Engineer: The target is a MIF4G domain-containing protein from Rotaria, and the binder is a small helical protein of 86 residues.
Target sequence: MSAEKHFHSEASSTDKLKNSNVPKIARKLFKHNITRGRSLVAKAIIDAQNESPRFTPVYAALISIINSKFPLIGQLICKRVISSLRNAYMADENEECFAMTKLLAHLINQRVLNYLVVIQLLHVVLENYTDDSVKLAIGLLKECGQHLSKVIPQELVSVFAKLDNLLYEPSLNKHTQDMIQVLFTVRRDGFETYPSIQSDLDLIDTNDQYTHMLELLDLCDPEKHLHDFLYDAEYEANEDKYKETRKTILGDNDDDKLSSNASSNEDQSMITAAKIDTSSSSPSDNDKEN
Starting binder sequence: SDEDAKAKRRPIKIILFVILNIASDLLSDKELQEYIKLIANADEDNLDKVAKDMLKELKKALKNNDDDDDDDNIEEFFDKMEKFLN

The two are predicted to dock like this:
């Protein structure tokens, strides 16, 4: 068999690239590397956002750029944000709830994620309301309400009708009632003080963006979670590699304050994000007052 | 203060780490470790130079592969990342 026959076989693969199978070939060439690394990319961005929620619009723009070329990475990130939000809400972890809700809102603003999940979340938090769940709805609407008023104005009218019924609800404290009143003023003024997207962060045209349709509760299938866990079987090795590389790049030992005796990475991420965003000091482990 | 300057550099370092992870096949292991060191040691002014040099070298490595179909998508990603970091 001549070398030219081997070359022609490779040329035949190149010929298949020029039509509808280009995404398949691109996925094959990067699948091995991107699949192993996509968990690290997702964790790096989510941890960074949780650490400093004030930069959420920047991280959402990064996700938007990644998603436009690597939609499977974008999908993984969206699934993890939704899952972390659900878990934090059920566990009453308010700081993580607010951080994940903010990231969720900006993923919708960037058209990475369809607004359906936000409408579902608003229904959940306003149906069996508490002061905390109403504050979560208010925060969500401040972050993406301008965008939602343009793309789904009728659904937004329905959400604000529910908030109007809560405006003088005696079971809510006065501060929460005042926050609802302020939100109505913000909406009346067109959300000018809460722009959904900054112009320098609107980098992907609508036609070039991949918008994922995910639901708040679809990812709770126990059999699906088991299969996803088996697919990511190198999770512990990847986690250790991520921590080492992150520590090297950032030169930061604050994550190590939570020591191996701490329960989960979830707890460490919540504490670290709150501390770094609000303080320059080196507080002790599990210092929740920071 | 030093903590405020560190806080401003962290998003850029995270963005560069993400780029390196996505583009790791374009670099040798030696090149990858050198960029990790450069990112880790960069101050605010030097970090911009590290970012620009890194993206320039990734684009150069991409052109040297000789795989035009994949190169267009990845080059556009690098172009968007340059605009984003600018």
């Amino acid at each position: 068999m001549s070398a030219e026959k081997h070359f022609h076989s490779e040329a035949s693969s190149t010929d298949k690239l020029k039509n509808s199978n280009v995404p398949k070939i691109a996925r094959k060439l990067f699948k091995h590397n991107i699949t192993r690394g996509r968990s690290l990319v997702a964790k790096a961005i989510i941890d960074a956002q949780n650490e400093s929620p004030r930069f959420t619009p920047v991280y959402a723009a990064l996700i938007s750029i990644i998603n436009s070329k690597f939609p499977l990475i974008g999908q993984l990130i969206c699934k993890r944000v939704i899952s972390s939000l659900r878990n934090a809400y059920m566990a009453d972890e308010n700081e993580e709830c607010f951080a994940m809700t903010k990231l969720l809102a900006h993923l919708i603003n960037q058209r990475v994620l369809n607004y359906l999940v936000v409408i579902q979340l608003l229904h959940v938090v306003l149906e069996n309301y508490t002061d905390d769940s109403v504050k979560l709805a208010i925060g969500l609407l401040k972050e993406c309400g301008q965008h939602l008023s343009k793309v789904i104005p009728q659904e937004l009218v329905s959400v604000f009708a529910k908030l109007d019924n809560l405006l003088y609800e005696p079971s809510l404290n006065k501060h929460t009632q005042d926050m609802i009143q302020v939100l109505f003023t913000v909406r009346r003024d067109g959300f000018e003080t809460y722009p959904s997207i900054q112009s320098d962060l609107d980098l992907i045209d609508t036609n070039d963006q991949y918008t994922h349709m995910l639901e708040l509760l679809d990812l709770c299938d126990p059999e699906k979670h088991l299969h996803d866990f088996l697919y990511d079987a190198e999770y512990e090795a990847n986690e250790d590699k991520y921590k080492e590389t992150r520590k090297t790049i950032l030169g930061d030992n604050d994550d190590d304050k939570l020591s191996s005796n701490a329960s989960s990475n979830e707890d460490q991420s919540m504490i670290t994000a709150a501390k770094i965003d609000t303080s320059s000091s080196s507080p002790s482990d599990n210092d929740k007052e920071n | 203060s030093d903590e405020d300057a560190k806080a401003k550099r962290r998003p850029i370092k995270i963005i560069l780490f993400v780029i390196l992870n996505i583009a790791s096949d374009l670099l040798s292991d030696k090149e990858l470790q050198e960029y990790i060191k450069l990112i880790a040691n960069a101050d605010e002014d030097n970090l911009d130079k590290v970012a620009k040099d890194m993206l320039k070298e990734l684009k150069k490595a991409l052109k040297n592969n000789d795989d035009d179909d994949d190169d267009d998508n990845i080059e556009e990603f690098f172009d968007k990342m340059e605009k984003f970091l600018n």
How does the starting design sit?

Analyst: Mostly through two of its helices. On helix 1, I14, I15, F17, V18 and I22 face a greasy groove lined by the target's A44, I45, L62 and I66, while R10 forms a salt bridge with the target's E51. On helix 4, F77, M81 and F84 cover the target's I65 and its neighbors, and E76 pairs with the target's K69. Every structure and every outcome discussed here is a computational prediction, not an experimental measurement.

Engineer: The first mutant carries D70Q and F84L, both on helix 4. D70 has no steady partner; F84 packs against the target's V58, A61, L62, I65, L201 and L203. What happens?

Analyst: It ranks higher than the starting design and becomes the incumbent. L84 keeps A61, L62, I65 and L203, and Q70 now rests on the target's R27. Leucine probably suits this pocket because it stays greasy while taking less room, though the two substitutions can't be separated.

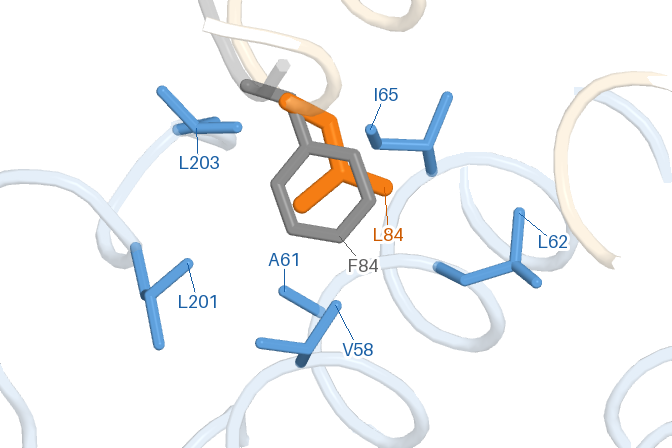
F84L, with the old phenylalanine in gray, the new leucine in orange and the target's residues, including L62, I65 and L203, in blue. Here and below, any dashes link polar atoms that lie close in one sampled model; a bond that most other predictions lack is treated as absent in the text.

Engineer: Next come D4Y, F17M, N65R and I74G. D4 pairs with the target's R54, F17 packs on A44, T245 and R246, and N65 and I74 make only slight contact. Does the mutant displace the incumbent?

Analyst: No, predicted binding is weaker. Y4 finds no steady partner, M17 only grazes I249, R65 sits near the like-charged R27 of the target, and G74 makes slight contact with K69. Losing the charge pair at 4 and the aromatic packing at 17 may both contribute.

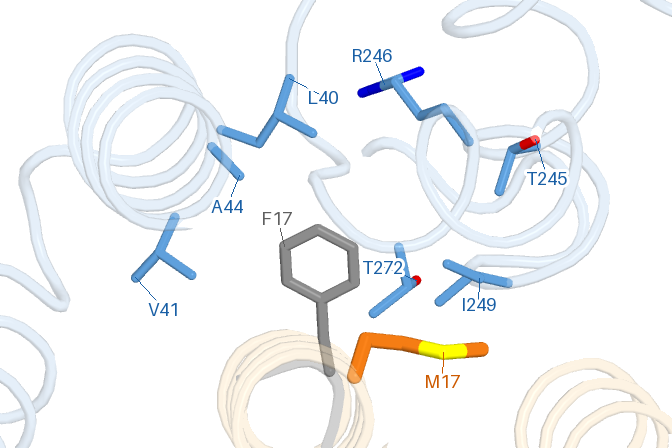
F17M beside the target's A44, T245, R246 and I249.

Engineer: Then R10M with E76F. R10 holds the target's E51 and hydrogen-bonds to the backbone of L250; E76 pairs with K69 but also lies near the like-charged D208. Where does this one land?

Analyst: Far below the incumbent, in a different pose. M10 packs on the target's Y59, and F76 on I65, K69 and I204. Neither new side chain carries a charge, so both salt bridges are gone, which plausibly hurts.

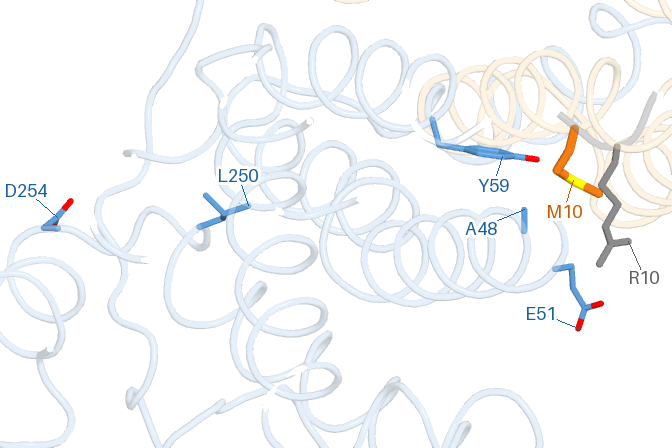
R10M beside the target's E51, Y59 and L250.

Engineer: I22F and N65D are next. I22 packs on the target's F30 and I34, and N65 barely meets V22 and P23. What does the added ring do?

Analyst: It reaches more of the target, adding V41, I66, F70 and I73, yet the mutant is predicted to bind more weakly. D65 has no steady contact. The pose shifts and I14 loses I45, so the bulkier side chain may fit only by disturbing its neighbors.

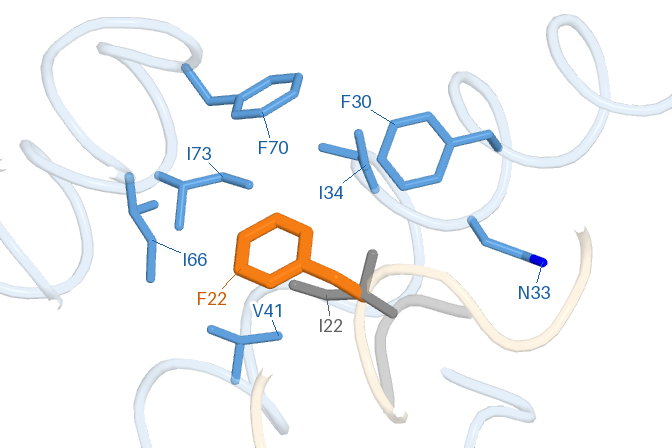
I22F beside the target's F30, I34, V41, I66 and F70.

Engineer: Now K8R, I14M, F17Y and N65M together. K8 and N65 touch little. I14 packs on the target's A44, I45, A48, Y59 and L250, and F17 on A44, T245 and R246. How does the set fare?

Analyst: The predicted effect is negative, so the incumbent stays. M14 loses only I45, and Y17 still packs on A44 and T245, adding Y242 and I249. R8 and M65 hold nothing steadily. The cost may lie at the unchanged R10, which swaps E51 for D200 as the pose shifts.

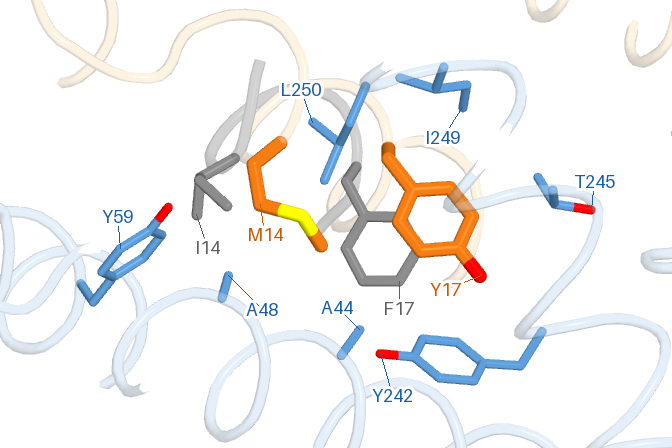
I14M and F17Y, with the old binder laid onto the new pose, beside the target's A48, Y59, Y242 and I249.

Engineer: N64I and E76L follow. N64 has no steady contact, and E76 has its salt bridge with the target's K69.

Analyst: This mutant scores far below the incumbent. The model settles on no trustworthy placement, so there are no new contacts to read. Leucine can't pair with K69, which may be part of it.

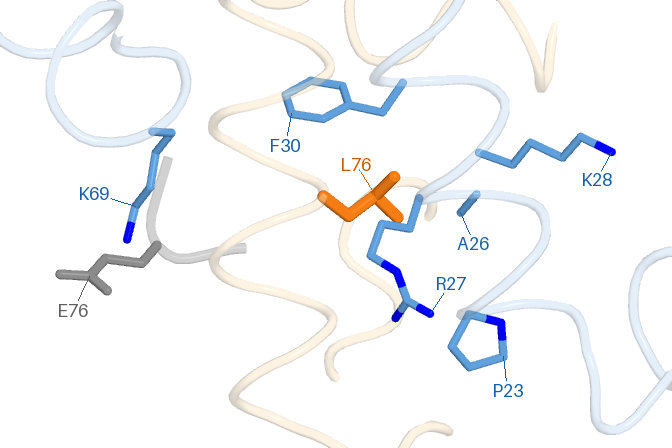
E76L, laid onto the incumbent's pose, near the target's R27, F30 and K69.

Engineer: What about R10N, K13V, I14Y and F77Y? R10 and I14 are placed as before, K13 packs on the target's I249, and F77 on I65, I66, K69 and F70.

Analyst: Predicted binding is much weaker, again without a dependable pose. The tyrosines put polar hydroxyls into greasy surroundings, and asparagine has no charge for E51. Any of these could matter; the mutant doesn't say which.

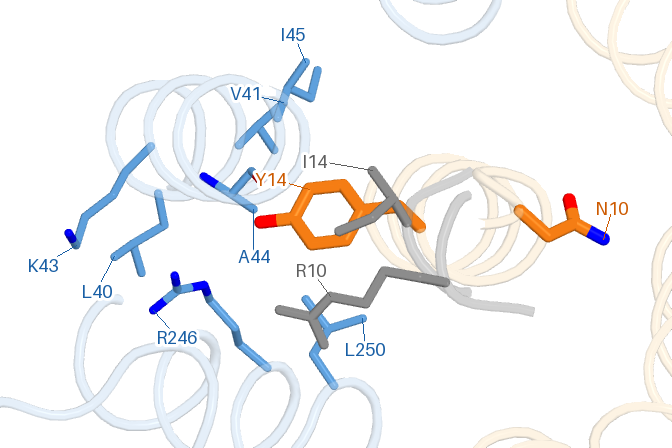
I14Y and R10N, laid onto the incumbent's pose, near the target's A44, I45 and L250.

Engineer: I15M and L20I each swap one greasy side chain for another. I15 packs on the target's L62, and L20 just brushes I249.

Analyst: The mutant ranks lower. M15 still packs on L62, and I20 still only brushes I249, along with T245. The contacts don't explain the drop.

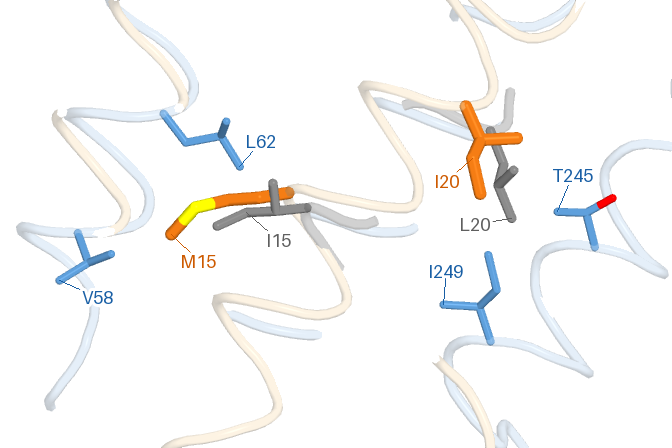
I15M and L20I beside the target's L62, T245 and I249.

Engineer: Next are I14V, I36A, N73S and I74N. I14 keeps its five neighbors, I36 packs on the target's T245, T248 and I249, and N73 and I74 have only glancing contacts. Is trimming 14 and 36 tolerated?

Analyst: In this company, yes: the mutant scores above the incumbent and replaces it, so all four substitutions carry forward. V14 keeps A48 and Y59, and A36 barely meets M270. S73 and N74 both hydrogen-bond to the target's K69, while E76 loses its salt bridge there. Polar side chains near a lysine are a plausible gain.

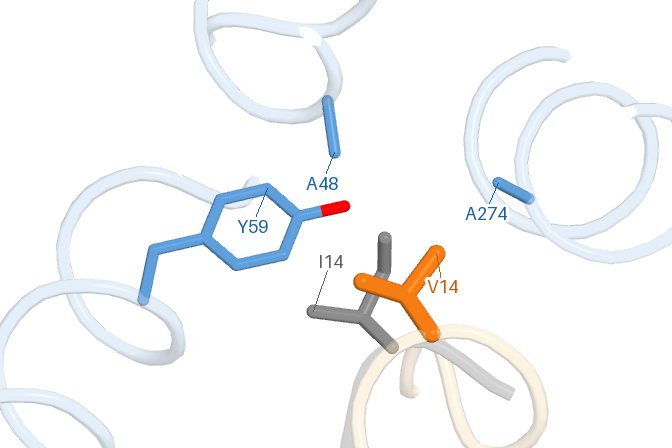
I14V, with the old binder laid onto the new pose, beside the target's A48, Y59 and A274.

Engineer: On that new background come R10M, V14L, F17Y and F77P. R10 now only grazes F55, V14 packs on A48 and Y59, F17 on A44 and L250, and F77 on I65, K69 and F70.

Analyst: The mutant is predicted to bind far more weakly, and its placement can't be trusted. Proline tends to disrupt helices, and 77 lies within one, so F77P is a natural suspect, though not an isolated one.

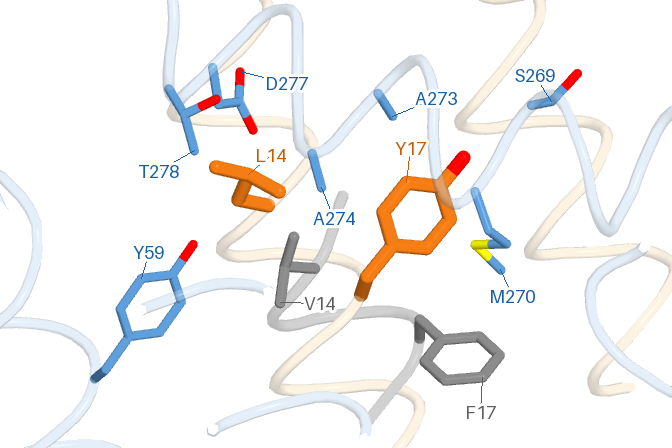
F17Y and V14L, laid onto the incumbent's pose, near the target's Y59, M270 and A273.

Engineer: A40K and N65S? A40 has no steady contact, and N65 lightly touches the target's P23 and A26.

Analyst: The mutant falls far below the incumbent, with no reliable pose. Lysine is much larger than alanine and charged, which may not suit the spot, but the earlier contacts give little warning.

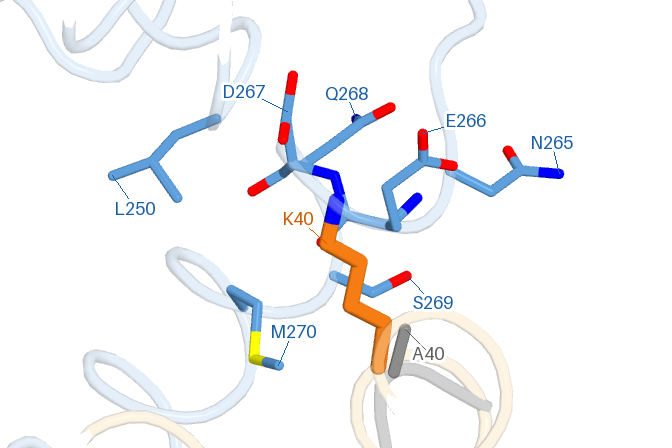
A40K, laid onto the incumbent's pose, near the target's L250, E266 and M270.

Engineer: P11S and I15L, then. P11 packs on the target's F55 and Y59, and I15 on L62.

Analyst: The predicted effect is strongly negative. S11 keeps F55 but loses Y59, as expected of a smaller, more polar side chain; L15 still packs on L62. That modest loss hardly accounts for so large a drop.

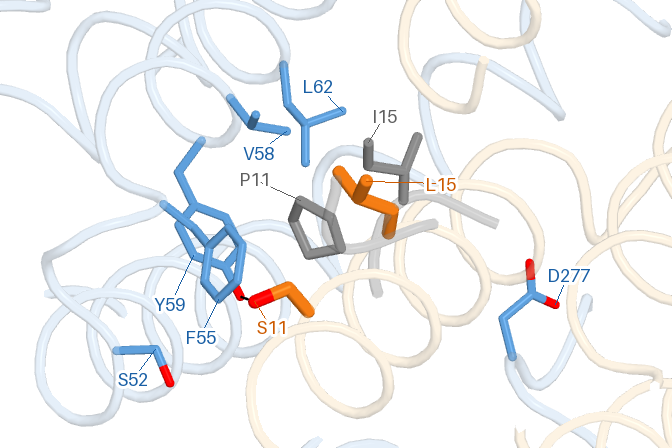
P11S and I15L beside the target's F55, Y59 and L62.

Engineer: Now N21V and K30D. N21 barely touches the target's V41, and K30 touches nothing steadily.

Analyst: Predicted binding is stronger, and this mutant becomes the incumbent. V21 packs on V41 and Y242, and F17 gains L40, while V14 gives up A48. D30 still has no steady contact. A greasy side chain next to V41 likely helps.

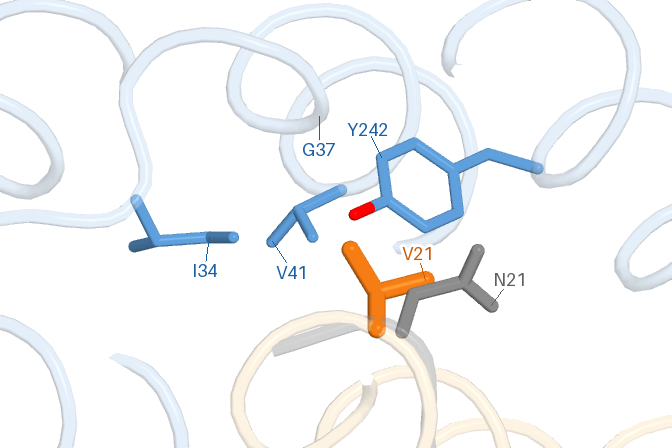
N21V, with the old binder laid onto the new pose, beside the target's G37, V41 and Y242.

Engineer: And N74I with M81W? N74 hydrogen-bonds to the target's K69; M81 packs on L62 and I65.

Analyst: This one ranks far lower, so the incumbent stands. W81 keeps both contacts and adds I66, while I74 moves to I25. The hydrogen bonds to K69 from 73 and 74 both vanish, and F77 loses I65. Isoleucine can't replace asparagine's polar contact, though tryptophan's bulk may also matter.

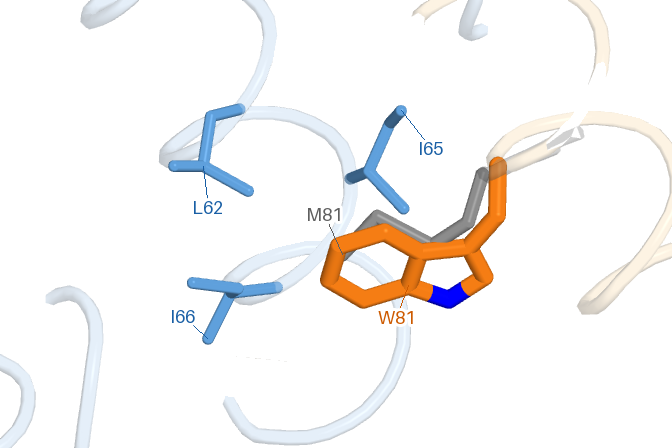
M81W, with the old binder laid onto the new pose, beside the target's L62, I65 and I66.

Engineer: So which design finishes on top?

Analyst: The mutant that brought in N21V and K30D, on top of the two earlier improvements. It ranks far above the starting design, with a confident predicted interface.
Final binder sequence: SDEDAKAKRRPIKVILFVILVIASDLLSDDELQEYAKLIANADEDNLDKVAKDMLKELKKALKNNDDDDQDDSNEEFFDKMEKLLN

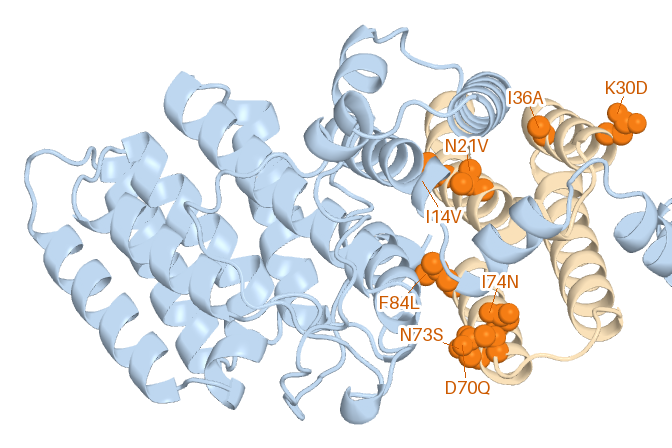
The whole final complex, with the target in pale blue, the binder in pale orange and the side chains that differ from the start as orange spheres.

Engineer: What does this target want from a binder?

Analyst: The predictions favor a greasy face on helix 1: valine at 14 and 21, isoleucine at 15 and 22, and phenylalanine at 17. Larger replacements at 14 all sit in losing mutants, as do methionine and tyrosine at 17. R10 looks worth keeping for the target's E51, since every mutant replacing it falls far behind, always with other changes aboard. P11 also looks worth keeping, on the strength of one mutant.

On helix 4, the predictions favor F77, M81 and a leucine at 84 against the target's L62 and I65, with small polar residues at 73 and 74 for K69. E76 is less clear: greasy replacements lose badly, yet the best design no longer uses its salt bridge.

It seems wise to avoid bulk or charge at 40, and not to count contacts alone: I22F and M81W both gain neighbors in mutants that rank lower. Most substitutions arrive in company, so these are leanings, not proofs.